# Antibody substitutions against a Pasteurella colicin-like immunity protein

A lone tryptophan sits in the site we are looking at, on a largely helical surface rich in aspartates and lysines. It belongs to our target, the self-protective colicin-like immunity protein from Pasteurella.

Here is the target: MVTPLIQFAIDFDKGKVSAFDFSDQYLDMWNSGDKTIGKHDKETGLVAAKIRSACDDYYPGDNYMIDENQFREEVRQYLSEINH

And here is the starting antibody Fv: VH: QVQLLESGGKLVKPGGSLRLSCAASGFPFGNYYMIWIRQAPGKGLEWISYINRRGSKTIYADSLMGRFTISRDNAKNSLYLQMNSLRTEDTAVYYCARRALRYDKSLDRFRTDSHWGQGTLVTVSS VL: DIVMTQSPLSLPVTPGEPASISCRSSQSLLASFGGTLLEWYLQKPGQSPQLLIYLASNRASGVPDRFSGSGSGTDFTLKISRVEAEDAGVYYCMQGFQLPYTFGGGTKVEIK

Backbone model:
Amino acid sequence: MVTPLIQFAIDFDKGKVSAFDFSDQYLDMWNSGDKTIGKHDKETGLVAAKIRSACDDYYPGDNYMIDENQFREEVRQYLSEINH
Amino acid sequence: QVQLLESGGKLVKPGGSLRLSCAASGFPFGNYYMIWIRQAPGKGLEWISYINRRGSKTIYADSLMGRFTISRDNAKNSLYLQMNSLRTEDTAVYYCARRALRYDKSLDRFRTDSHWGQGTLVTVSS
Amino acid sequence: DIVMTQSPLSLPVTPGEPASISCRSSQSLLASFGGTLLEWYLQKPGQSPQLLIYLASNRASGVPDRFSGSGSGTDFTLKISRVEAEDAGVYYCMQGFQLPYTFGGGTKVEIK
């Protein structure tokens, strides 16, 4: 079963959420959420944590961070590591 | 180099108010959630508050009973803690801290980093 | 809230001898990504806490290899293979698994 974090990343990959809103809300979900969700599927858990790290690397207008195109590509690449 | 410097701690009377500041440098402050932690004299460590990157979500320890407000000004690279209705049990060194969990693609591993300020002493006494 | 129980409260150690500190959590700290969200901190006299160990077993940057962390789930150990004078202070375990973040009660290591 797809976890809430992974479903949110899928929605972002489909263009349903802006990159700025996605990155902030994903980090809030991670920081305050239950980290045992999806505990039976380590590959899904790893992808969720990698996407969490990509969110830290994205901030609009910051020349020292990844831009939106790179951010979207990283999320898409991480999602491709699991069947969804 | 990551630096966090708290200030504003002093002696205040019970029922008083005080605002603490935490000045950040050496990293892109606005990209990080921040926390406050306190340590009463001779006691252990207590997390007390969290604020997300843009300041739109805040979380507080129940022990604060709504008396404290965390805020940030990303243009000034500064974190704040407004403390109201102070009590003697609020006497502590107050630390601001940044924590992160990062994935290192080249090593295919995660690491946590954690940076604390030097602390500022708040004394609440008659 | 996750309760962190730490022992011993005080640990006098002769320089060059090993030291071992125990930490237990009231629930598993194993996250779904496979990481165990347990950290160890050292607070030297007059200083703020400094990160020693993250994800239960990884040394933070600049931490000597005489420090090692082990354990998963709920039982964790910090070991110092050969204690040095500079290792004196209070050691804390902390769970970063969920808010509120919580700390063990501390172990005061004294050099004799």

Every structure and binding effect we discuss is inferred by computation, not observed. Numbering is sequential along each chain; antibody residues carry VH or VL, and unlabelled residues are the target's.

At the start, that tryptophan, Trp30, lies against VH Leu101 and VL Phe33. VH CDR2 faces the acidic Asp21, Asp24 and Asp28, VH CDR3 follows the helix from Leu46 to Asp57, and VL meets the loop around Lys35. Each trial modifies the best design so far, the incumbent.

1. We begin with VL Tyr101Phe, which is predicted to weaken binding. This CDR3 tyrosine has no stable target contact, and phenylalanine only grazes Asn31. VL Ser32 loses its hydrogen bond to the Ile37 backbone, but the contacts offer no clear explanation. We keep the starting design.

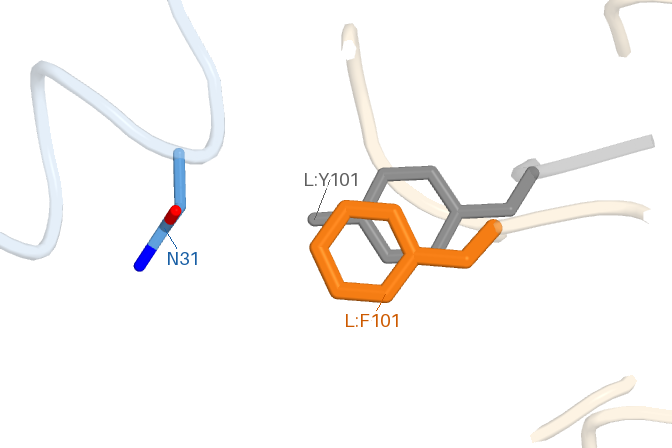
VL Tyr101Phe is shown near Asn31, with the old side chain gray, the new one orange and the target blue. Each close-up shows one of several predicted models, with close polar atoms joined by dashes; the text follows the consensus of the predictions, so the two can differ.

2. VL Gly34His, in CDR1, leaves predicted binding about the same. Histidine rests against Lys42, which glycine hardly reaches, while VH Arg53 loses hydrogen bonds to the Cys55 and Tyr58 backbones. Gains and losses may cancel, and the incumbent stays.

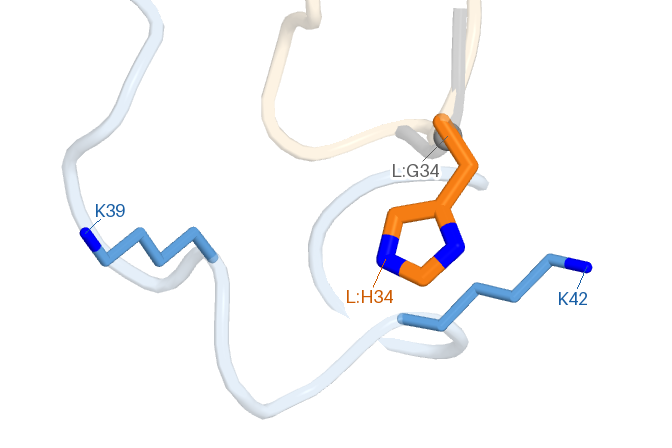
VL Gly34His appears with Lys39 and Lys42.

3. Together, VH Tyr50Phe and VH Arg102Tyr are predicted to weaken binding greatly. The first removes the hydroxyl that bonds to Asn31; the second removes the charge that pairs with Asp57. Either loss could matter, but the complex cannot be modelled reliably, and neither substitution is kept.

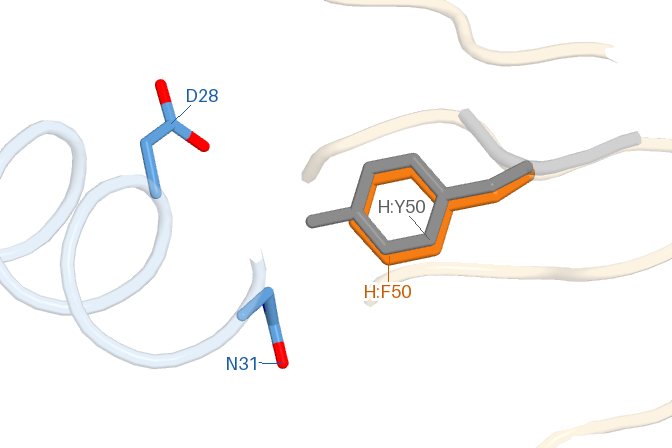
VH Tyr50Phe is drawn with Asp28 and Asn31.

4. VH Arg53Lys, in CDR2, is predicted to strengthen binding greatly. Lysine keeps the hydrogen bonds to Ser23 and the Cys55 backbone, but gives up arginine's Asp24 salt bridge and its contacts with Leu27 and Tyr58. It now lies against Phe20 and Asp24, and both its backbone and VH Asn52 hydrogen-bond to Asp24. The slimmer cation may let the loop settle more closely against the helix. This becomes the incumbent.

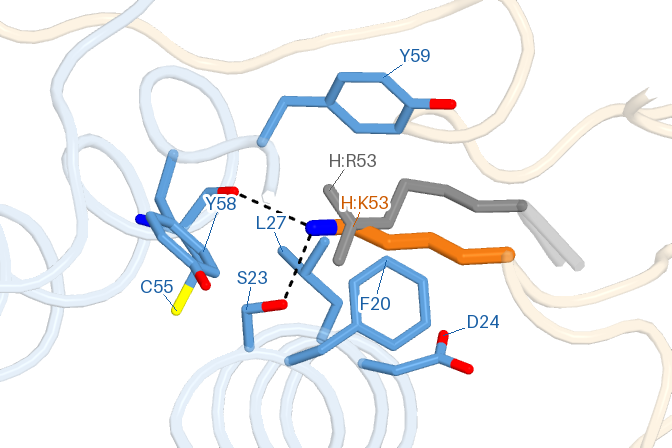
VH Arg53Lys is shown among Phe20, Ser23, Asp24, Leu27, Cys55 and Tyr58.

5. Next we pair VH Asn31Arg with VH Arg102Lys, and the prediction is weaker binding. In CDR1, arginine trades hydrogen bonds to the Asp56 and Tyr58 backbones for an Asp62 salt bridge and contact with Tyr64 and Met65. In CDR3, lysine still pairs with Asp57 but no longer rests on Asp56. A looser hold around Asp56 may be the cost, though we cannot separate the substitutions. Both are dropped.

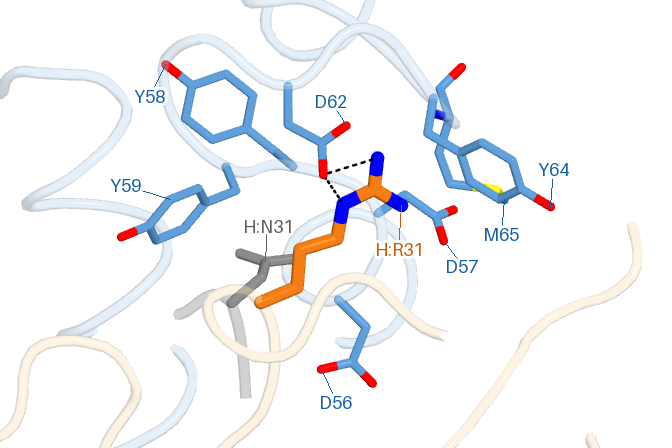
VH Asn31Arg appears with Asp56, Tyr58, Tyr59, Asp62, Tyr64 and Met65.

6. VH Phe110Ile is predicted to weaken binding sharply. The CDR3 phenylalanine spans Leu46, Ala49 and Lys50, whereas isoleucine reaches only Ala49. Hydrophobicity alone seems insufficient: this helix face probably needs the breadth of a ring. Phenylalanine stays.

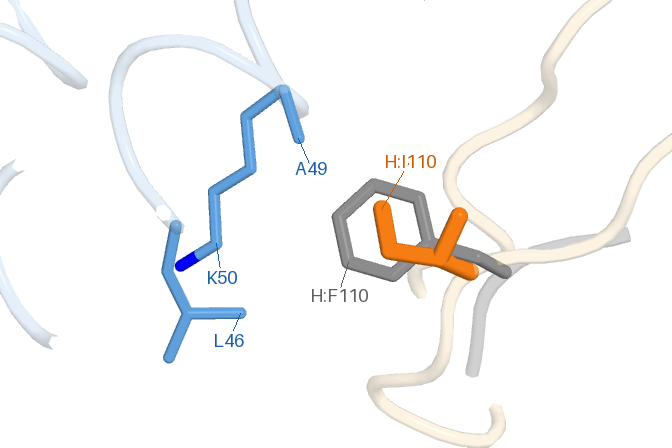
VH Phe110Ile is drawn beside Leu46, Ala49 and Lys50.

7. With VH Tyr50Trp and VH Ala100Ser, predicted binding is far weaker. Tryptophan still lies against Asn31, but lacks the incumbent tyrosine's hydrogen bonds to Asp28 and Asn31. Serine only brushes Arg52 and Asp56, where alanine sits against Asp56. Both could contribute, and we keep neither.

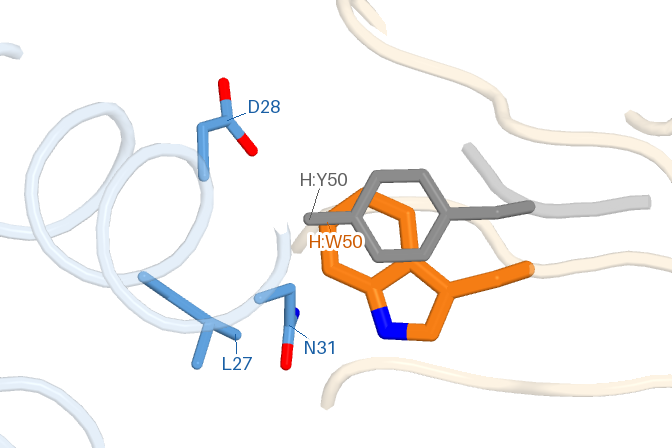
VH Tyr50Trp is shown with Leu27, Asp28 and Asn31.

8. VH Phe110Arg is predicted to weaken binding severely and is set aside. No dependable structure emerges, so we can only infer that a positive charge is a poor replacement for a ring lying on nonpolar Leu46 and Ala49, beside the positive Lys50.

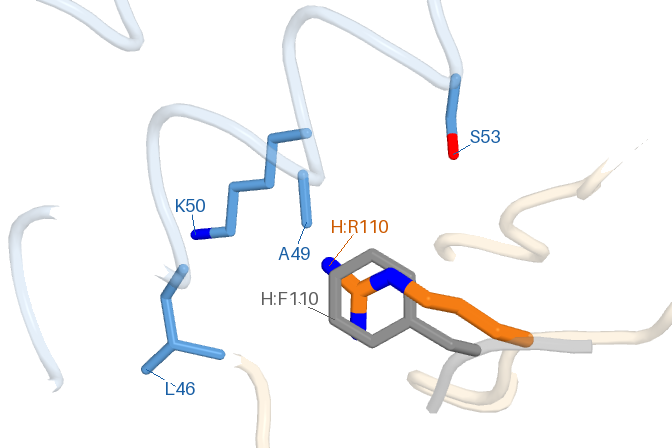
VH Phe110Arg appears with Leu46, Ala49, Lys50 and Ser53.

9. Combining VH Tyr32Val with VH Leu101Tyr gives much weaker predicted binding. Valine loses the old tyrosine's light touch on Asp56 and Met65. The new CDR3 tyrosine preserves leucine's contacts with Arg52 and Asp56 and adds Trp30, which leucine no longer reaches in the incumbent. These contacts do not explain so large a loss. The incumbent stands.

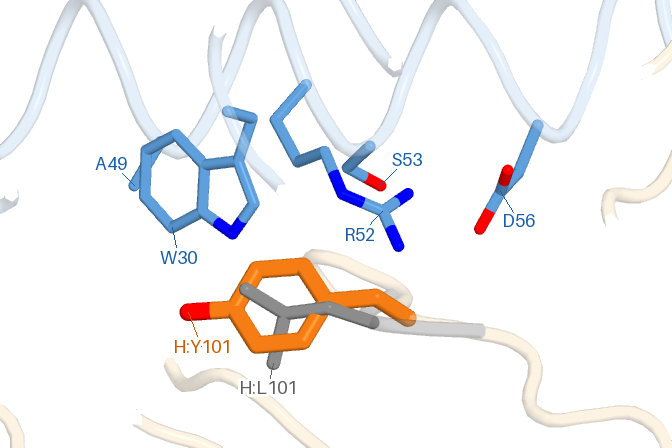
VH Leu101Tyr is drawn among Trp30, Ala49, Arg52, Ser53 and Asp56.

10. VH Tyr33Arg plus VH Lys53Ser is predicted to weaken binding greatly. Arginine leaves tyrosine's place on Asn31, touches Leu27 and pairs with Asp56, but comes close to the like-charged Arg52. Serine holds none of lysine's contacts with Phe20, Ser23, Asp24 or Cys55. Repulsion and the vacated lysine site are both plausible causes, and the pair is discarded.

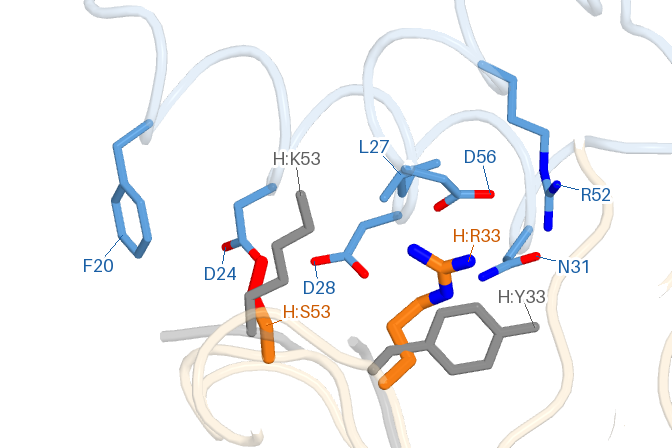
VH Lys53Ser and VH Tyr33Arg appear with Phe20, Asp24, Leu27, Asn31, Arg52 and Asp56.

11. For VH Tyr50His with VH Phe110Ile, the prediction is far weaker binding. The shorter histidine scarcely reaches Asn31 and loses tyrosine's hydrogen bonds, while isoleucine again meets only Ala49. Because the isoleucine is costly alone, we cannot tell how much histidine adds. Neither goes forward.

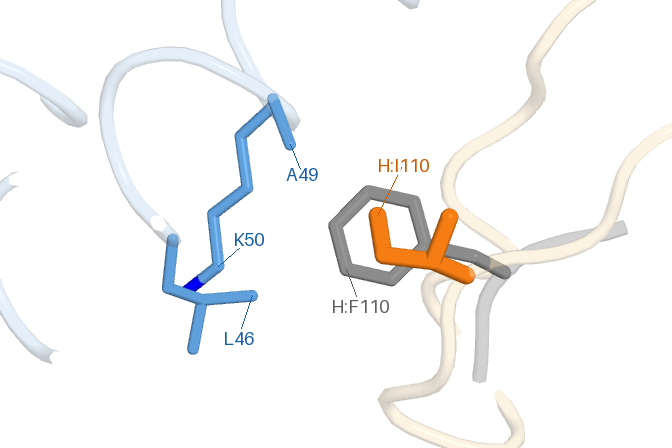
VH Phe110Ile is shown against Leu46, Ala49 and Lys50.

12. Now VH Tyr50Trp comes alone, and it is predicted to weaken binding sharply. Contact with Asn31 survives, but the hydrogen bonds to Asp28 and Asn31 go, and nearby VH Lys53 loses Phe20. So tryptophan is harmful even without the serine of trial 7, probably because it lacks the hydroxyl and its bulk disturbs CDR2. Tyrosine stays.

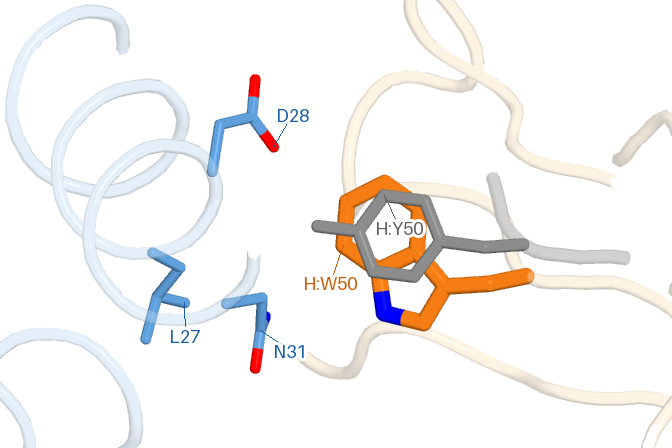
VH Tyr50Trp is drawn beside Leu27, Asp28 and Asn31.

13. VL Ser32Tyr and VL Leu37Asp, both in CDR1, leave predicted binding essentially unchanged. Tyrosine lies against Lys35 and Gly38 in place of serine's hydrogen bonds to the Lys35 and Ile37 backbones. Aspartate gives up leucine's contact with Lys35 and forms no lasting salt bridge. This region appears tolerant, and the incumbent remains.

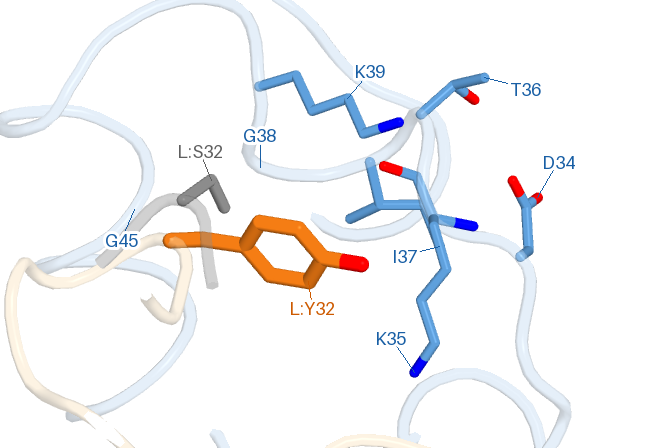
VL Ser32Tyr appears with Lys35, Thr36, Ile37, Gly38 and Lys39.

14. VL Ser32Asp with VL Phe33Asn makes little difference to predicted binding. Aspartate shifts serine's hydrogen bonding along the loop to the Lys39 and His40 backbones. Asparagine only skims Trp30, Gly45, Leu46 and Ala49, which phenylalanine covers. Either that ring is dispensable or new contacts compensate. We retain the incumbent.

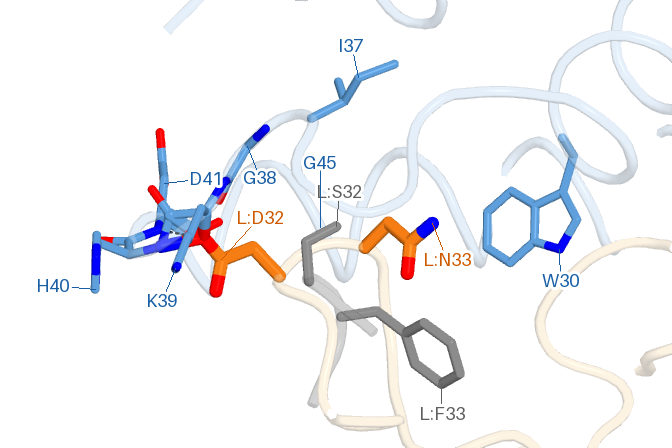
VL Ser32Asp and VL Phe33Asn are shown with Trp30, Gly38, Lys39, His40 and Gly45.

15. VH Asn31Val with VL Tyr101Asp is predicted to strengthen binding. Valine gives up asparagine's hydrogen bonds to the Asp56 and Tyr58 backbones, keeps Tyr59 and gains contact with Asp57. Aspartate makes no stable contact, where tyrosine grazes Asn31. Elsewhere, VH Tyr33 now bonds to Arg52, and VH Lys53 to the Tyr58 backbone. Valine may fit well beside the Tyr59 ring, but neither substitution is tested alone, so the credit goes to the pair. Both are kept.

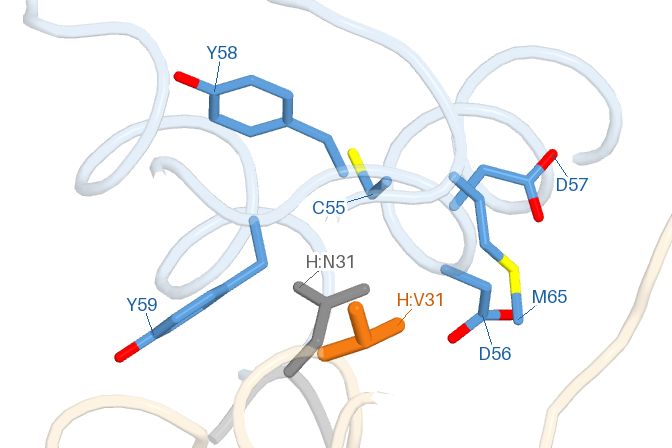
VH Asn31Val is drawn with Asp56, Asp57, Tyr58 and Tyr59.

Our best design therefore carries VH Asn31Val, VH Arg53Lys and VL Tyr101Asp, and is predicted to bind far more strongly than the start.

Its sequence is: VH: QVQLLESGGKLVKPGGSLRLSCAASGFPFGVYYMIWIRQAPGKGLEWISYINKRGSKTIYADSLMGRFTISRDNAKNSLYLQMNSLRTEDTAVYYCARRALRYDKSLDRFRTDSHWGQGTLVTVSS VL: DIVMTQSPLSLPVTPGEPASISCRSSQSLLASFGGTLLEWYLQKPGQSPQLLIYLASNRASGVPDRFSGSGSGTDFTLKISRVEAEDAGVYYCMQGFQLPDTFGGGTKVEIK

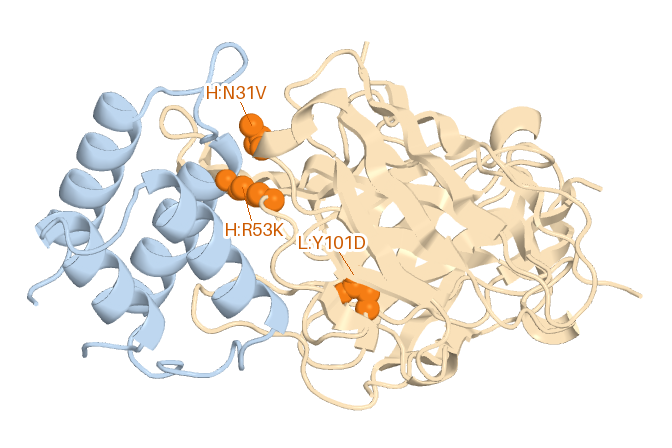
The final complex shows the target in pale blue and the antibody in pale orange, with VH Asn31Val, VH Arg53Lys and VL Tyr101Asp as orange spheres.

So what does this target want? The predictions favor an interface carried by VH: lysine at VH 53, reaching among Phe20, Ser23, Asp24 and Cys55; tyrosine at VH 50, offering its hydroxyl to Asp28 and Asn31; and phenylalanine at VH 110, lying across Ala49 and Lys50. They also favor valine at VH 31 together with aspartate at VL 101, while VL CDR1 accepts varied side chains without clear gain.

They argue against tryptophan at VH 50, a smaller or charged side chain at VH 110, and phenylalanine at VL 101. Less certainly, since the evidence comes from pairs, they discourage shortening VH Lys53, replacing VH Arg102 or placing a positive charge beside Arg52. At the key VH positions, the predictions favor a particular shape and reach, and a side chain of the same chemical class is no safe substitute.